Engineer: The starting design is an antibody Fv against 4a-hydroxytetrahydrobiopterin dehydratase from Pseudomonadota.

The target sequence is MNLPEGWTRNDRPPYLFRRFQFGGYGETRAFLDRLAALSEEMDYYPDISFGTTYANVTVHARNGAAIGTQDLAFARRASELAGAGSEG

The starting design is VH: EVQLVESGGGLVQPGGSLRLSCAASGFTISSYKMHWVRQAPGKGLEWVASILSRGRYTSYADSVKGRFTISADTSKNTAYLQMNSLRAEDTAVYYCARADKYTGGFFADYWGQGTLVTVSS VL: DIQMTQSPSSLSASVGDRVTITCRASQSDYVEFAWYQQKPGKAPKLLIYSDTNLQSGVPSRFSGSRSGTDFTLTISSLQPEDFATYYCQQVDYLHRITITFGQGTKVEIK

How does it sit?

Analyst: Every structure and outcome here is predicted, with nothing measured. Numbering runs sequentially along each chain. The heavy-chain loops meet target E40, E41, M42, N63 and Q70. Light-chain Y30, E32 and Y93 lie along the target helix spanning T69 to R77.

Engineer: What about heavy-chain L to K at position 52 with light-chain R to P at position 96? The leucine rests on target E40, and the arginine grazes E41.

Analyst: The variant ranks higher and becomes the incumbent. Heavy-chain K52 forms a salt bridge with target D43, while the proline makes no lasting contact. A positive charge probably suits this acidic patch, though neither replacement is tested alone.

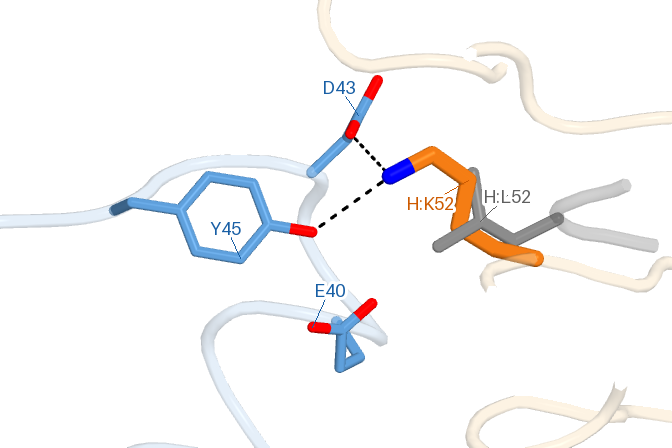
Heavy-chain L to K at position 52 near target E40, D43 and Y45, with the old side chain gray, the new orange and target residues blue. In every panel, a dashed line is a polar contact in that particular model; a bond that most other predictions lack is treated as absent in the text.

Engineer: And heavy-chain G to E at position 104 with light-chain I to L at position 97? The glycine skims target M42, D43, R62 and Q70, and the isoleucine lies against E41.

Analyst: Predicted affinity falls. The glutamate pairs with target R62, and the leucine still meets E41, but light-chain H95 loses its packing against target R77. An acid so near target D43 may offset the new salt bridge.

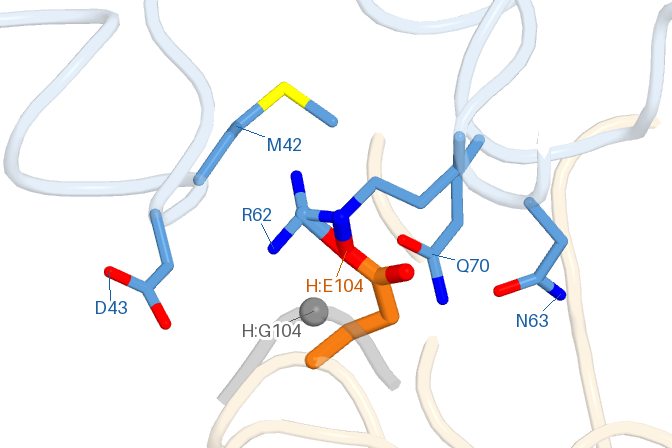
Heavy-chain G to E at position 104 near target D43, R62 and Q70.

Engineer: Take heavy-chain Y to T at position 102 and G to H at position 104, plus light-chain E to T at position 32. The tyrosine's backbone hydrogen-bonds to target N63, the glycine makes only glancing contacts, and the glutamate meets T69 and Q70.

Analyst: This is predicted to be neutral, so the incumbent stays. The histidine hydrogen-bonds to target Q70, while the threonines give up bonds to N63 and Q70. Gains and losses may cancel.

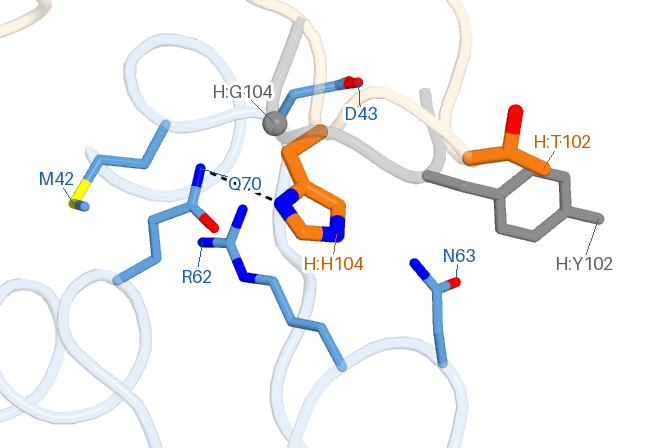
Heavy-chain G to H at position 104 and Y to T at position 102 near target R62, N63 and Q70.

Engineer: What of heavy-chain T to S at position 103 with light-chain Y to H at position 30? The threonine's backbone bonds to target Q70, and the tyrosine covers L72, A73 and R76.

Analyst: It scores far below the incumbent. Serine keeps the backbone bond, but histidine only brushes the target. Losing the larger ring's packing on the helix is the likelier cause.

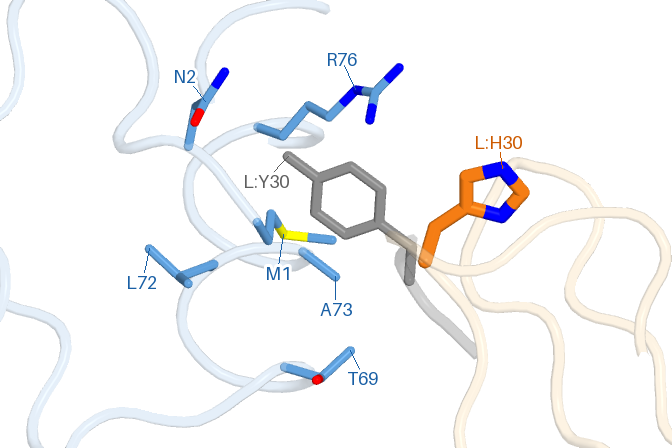
Light-chain Y to H at position 30 near target L72, A73 and R76.

Engineer: Consider heavy-chain K to R at position 101, with light-chain H to S at position 95 and I to Y at position 99. The lysine grazes target D43 and R62, the histidine bonds to R77, and the isoleucine has no stable contact.

Analyst: Predicted affinity rises, and all three carry forward. None of the new residues engages the target firmly, although heavy-chain F106 now settles against target M42 and Q70. The benefit may be indirect.

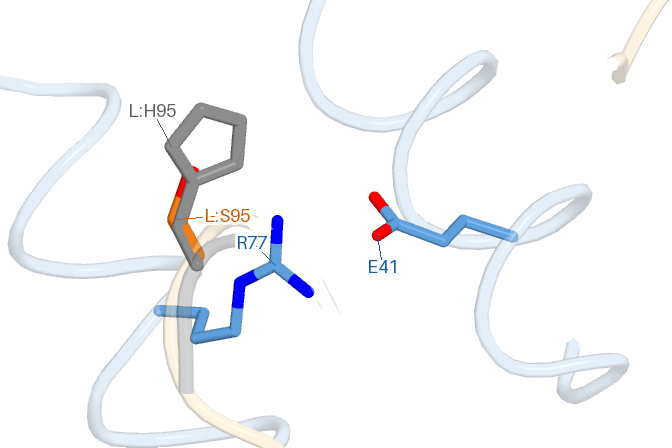
Light-chain H to S at position 95 near target E41 and R77.

Engineer: How about heavy-chain Y to T at position 57 and F to Y at position 106, with light-chain Y to S at position 93? The first covers target E40 and E41, the second M42 and Q70, and the third contacts M42, T69, Q70, A73 and R77.

Analyst: The variant ranks far lower, and its placement is too uncertain to read contacts from. Removing two well-packed tyrosines plausibly explains it, leaving the replacement at 106 unjudged.

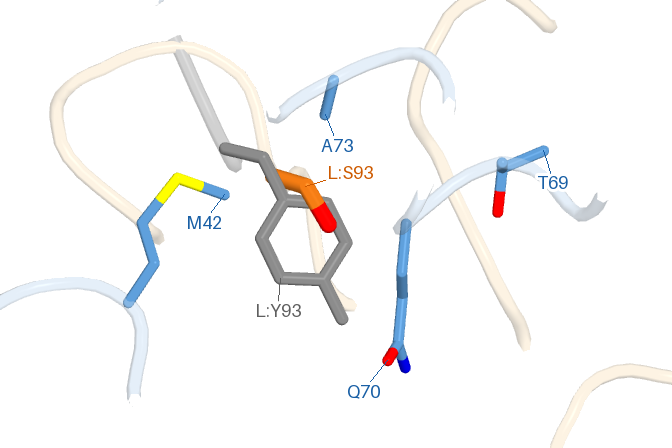
Light-chain Y to S at position 93 with target M42, T69, Q70 and A73.

Engineer: And heavy-chain G to A at positions 104 and 105, with light-chain P to H at position 96? Both glycines skim the area around target D43, and the proline grazes E41.

Analyst: That is predicted to be deleterious. The new residues add little contact, and heavy-chain T103 loses its backbone bond to target Q70, perhaps because the loop shifts.

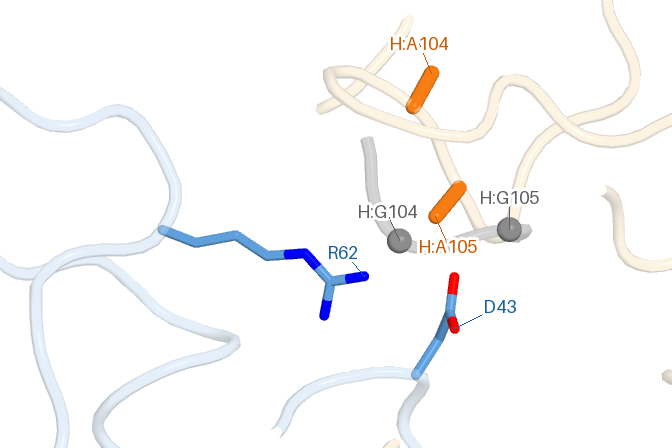
Heavy-chain G to A at positions 104 and 105 near target D43 and R62, with the old binder overlaid on the new pose.

Engineer: What about light-chain V to I at position 31, E to D at position 32 and Y to F at position 93? The valine brushes target T69, while the other two lie on that helix and hydrogen-bond to Q70.

Analyst: It scores below the incumbent. Isoleucine changes little, and aspartate bonds to target T69 and Q70. Phenylalanine keeps the packing but loses the Q70 bond, and heavy-chain T103 loses its own. The missing hydroxyl may matter.

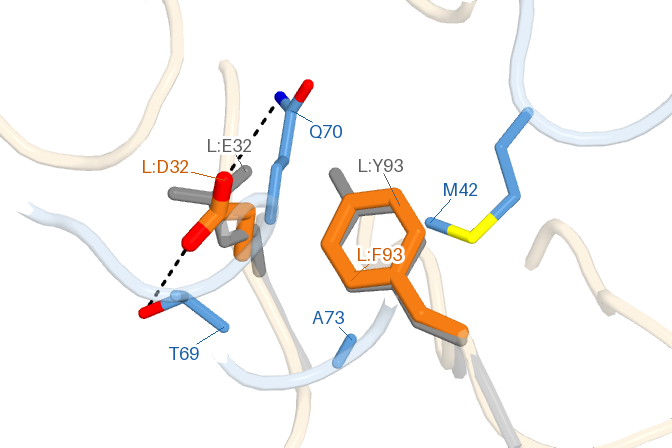
Light-chain Y to F at position 93 and E to D at position 32 near target T69 and Q70.

Engineer: Take heavy-chain Y to L at position 57 and F to L at position 106, with light-chain S to W at position 95. The tyrosine rests on target E40 and E41, the phenylalanine on M42 and Q70, and the serine grazes R77.

Analyst: Predicted affinity falls sharply. Heavy-chain L57 keeps both partners and the tryptophan reaches target E41 and R77, but heavy-chain L106 leaves target M42 and hardly reaches Q70. That position may need a ring.

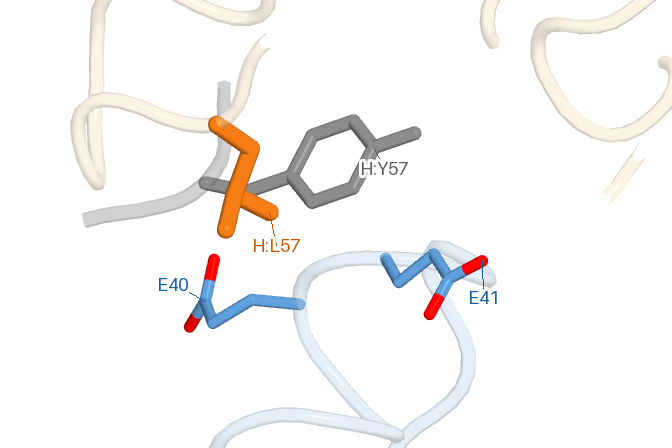
Heavy-chain Y to L at position 57 near target E40 and E41.

Engineer: And heavy-chain R to Y at position 101 and F to H at position 107, with light-chain D to Y at position 29? The first two brush target D43 and Q70 respectively, and the aspartate lies against M1.

Analyst: The variant ranks lower. Heavy-chain Y101 meets target D43 and R62, light-chain Y29 meets target N2, and the histidine has no lasting partner. Heavy-chain K33 loses a hydrogen bond while K52 gains one, so the contacts offer no clear explanation.

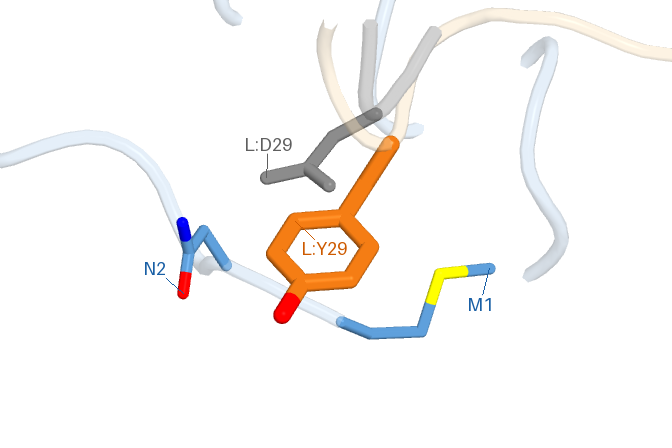
Light-chain D to Y at position 29 near target M1 and N2.

Engineer: What of heavy-chain T to D at position 103 and F to Y at position 106? The threonine's backbone bonds to target Q70, and the phenylalanine sits on M42 and Q70.

Analyst: The pair is expected to enhance affinity and joins the incumbent. Aspartate keeps the backbone bond and adds a hydrogen bond to target N63. Tyrosine stays on target Q70 and bonds to the backbone of M42. Heavy-chain R101 also gains a salt bridge with target D43. Both replacements seem to add polar partners with little change in shape.

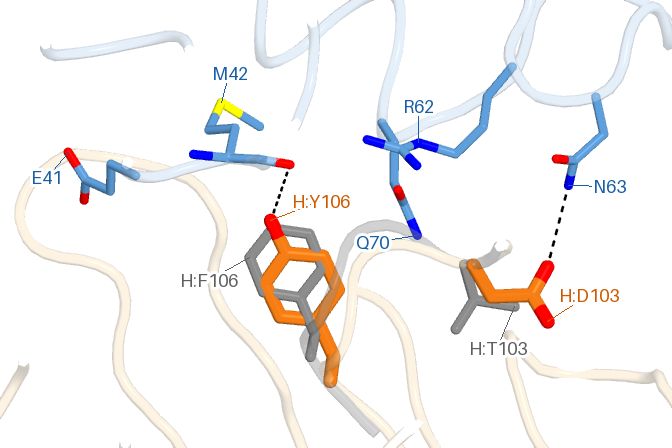
Heavy-chain F to Y at position 106 and T to D at position 103 near target M42, N63 and Q70.

Engineer: Consider heavy-chain Y to S at position 102 with light-chain I to K at position 97. The old residues lean on target N63 and E41 respectively.

Analyst: This is expected to reduce affinity. Serine's backbone bonds to target R62, but lysine finds no steady partner, even in acidic E41. Heavy-chain D103 and Y106 lose their bonds to target N63 and M42, suggesting that the old packing supports them.

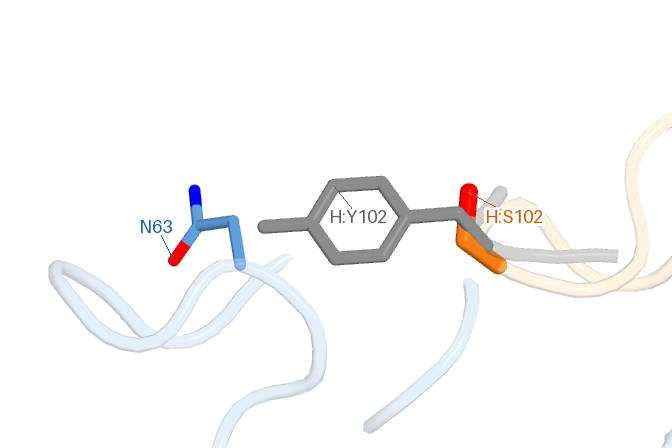
Heavy-chain Y to S at position 102 near target N63.

Engineer: How about heavy-chain Y to R at position 106 with light-chain L to M at position 94? The tyrosine holds target M42 and Q70, and the leucine skims R76 and R77.

Analyst: It ranks far lower. Methionine packs against both target arginines, but heavy-chain R106 scarcely reaches target Q70, and heavy-chain R101 loses its salt bridge. A flexible, charged side chain probably substitutes poorly for the ring.

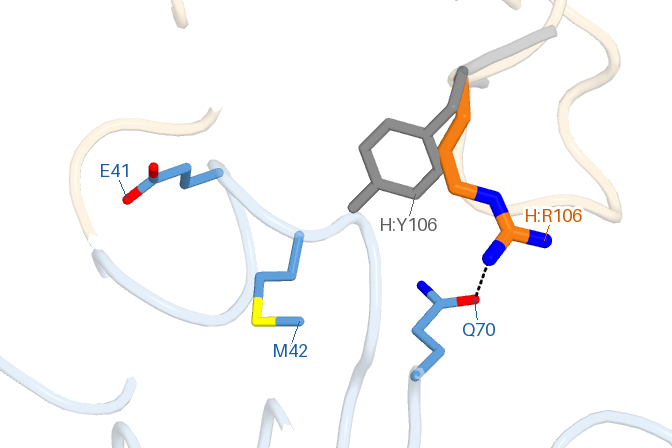
Heavy-chain Y to R at position 106 near target E41, M42 and Q70.

Engineer: And heavy-chain F to Y at position 107 with light-chain S to H at position 50? Both old residues just graze target Q70.

Analyst: Predicted affinity falls. Neither gains a firm contact, and heavy-chain D103, heavy-chain Y106 and light-chain E32 each lose a hydrogen bond. Extra bulk may disturb the neighboring loops.

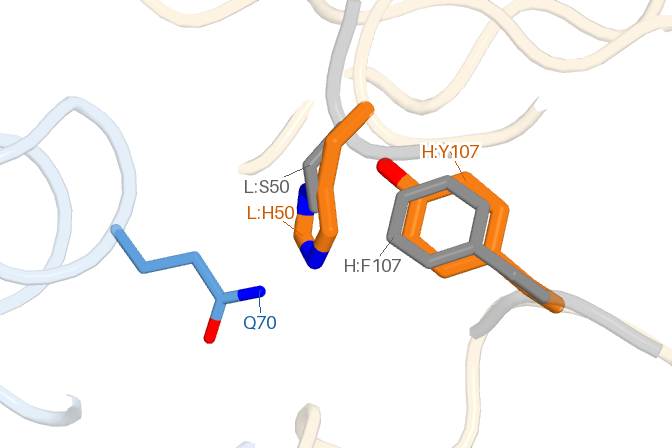
Light-chain S to H at position 50 and heavy-chain F to Y at position 107 near target Q70.

Engineer: Take heavy-chain Y to F at position 57 and F to Q at position 107, with light-chain Y to F at position 30. The first covers target E40 and E41, the second brushes Q70, and the third covers L72, A73 and R76.

Analyst: The variant is predicted to be strongly deleterious. Both new rings keep their packing, and glutamine makes no stable contact. Heavy-chain K52 loses its salt bridge to target E40 and its hydrogen bond to Y45. That may contribute, but which replacement causes it is unclear.

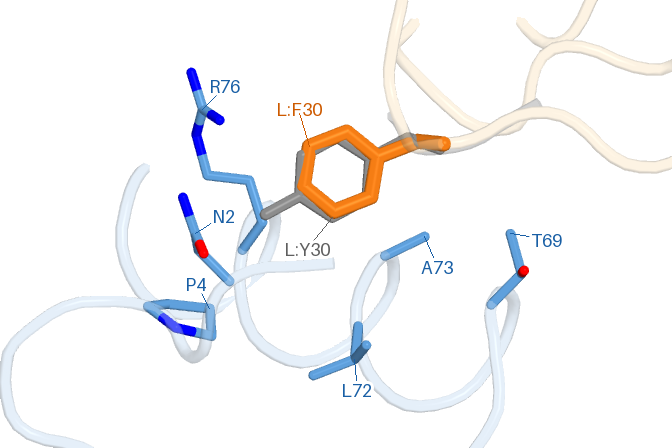
Light-chain Y to F at position 30 near target L72, A73 and R76.

Engineer: What about heavy-chain R to Y at position 101 and Y to F at position 106, with light-chain F to L at position 33? The arginine engages target D43 and R62, the tyrosine M42 and Q70, and the phenylalanine nothing consistently.

Analyst: It scores far below the incumbent. The new rings still pack and leucine stays off the target, but the arginine's salt bridge disappears, along with hydrogen bonds to target M42, R62 and N63. Packing alone apparently cannot replace them.

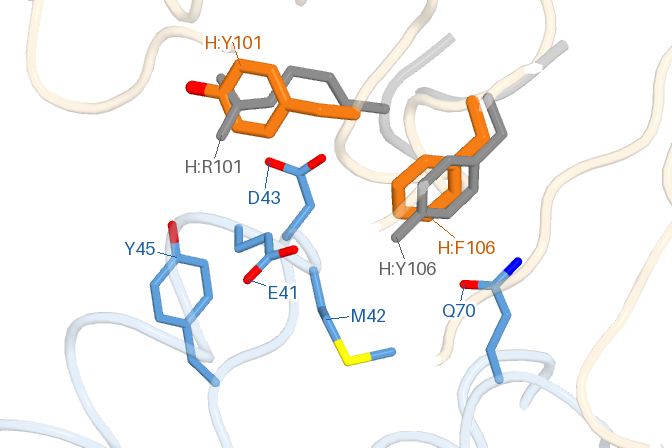
Heavy-chain Y to F at position 106 and R to Y at position 101 near target M42, D43 and Q70.

Engineer: Which design ranks highest overall?

Analyst: The incumbent with heavy-chain K52, R101, D103 and Y106 and light-chain S95, P96 and Y99. It scores far above the start, with a confidently predicted interface.

Its sequence is VH: EVQLVESGGGLVQPGGSLRLSCAASGFTISSYKMHWVRQAPGKGLEWVASIKSRGRYTSYADSVKGRFTISADTSKNTAYLQMNSLRAEDTAVYYCARADRYDGGYFADYWGQGTLVTVSS VL: DIQMTQSPSSLSASVGDRVTITCRASQSDYVEFAWYQQKPGKAPKLLIYSDTNLQSGVPSRFSGSRSGTDFTLTISSLQPEDFATYYCQQVDYLSPITYTFGQGTKVEIK

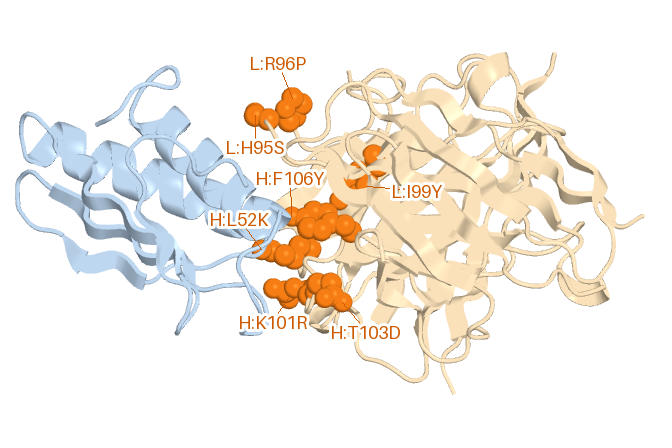
The final complex, with the target pale blue, the binder pale orange and side chains that differ from the start as orange spheres.

Engineer: What does this target want from a binder?

Analyst: The predictions favor positive side chains at heavy-chain 52 and 101, facing the target's acidic patch at E40 and D43. They favor aspartate at heavy-chain 103 to hydrogen-bond with target N63, and tyrosine at heavy-chain 106 to rest on target Q70 while bonding to the M42 backbone. Tyrosines at light-chain 30 and 93 cover the target helix, with light-chain E32 bonding to target Q70. Heavy-chain Y57 and Y102 and light-chain I97 supply the surrounding packing.

Because the replacements come in groups, individual preferences remain inferences. Still, the predictions argue against shrinking the helix-facing tyrosines, removing the ring at heavy-chain 106, or replacing heavy-chain F107 despite its scant contact. Every variant that trades an interface tyrosine for phenylalanine also ranks lower. They favor adding polar partners while keeping the aromatic packing intact.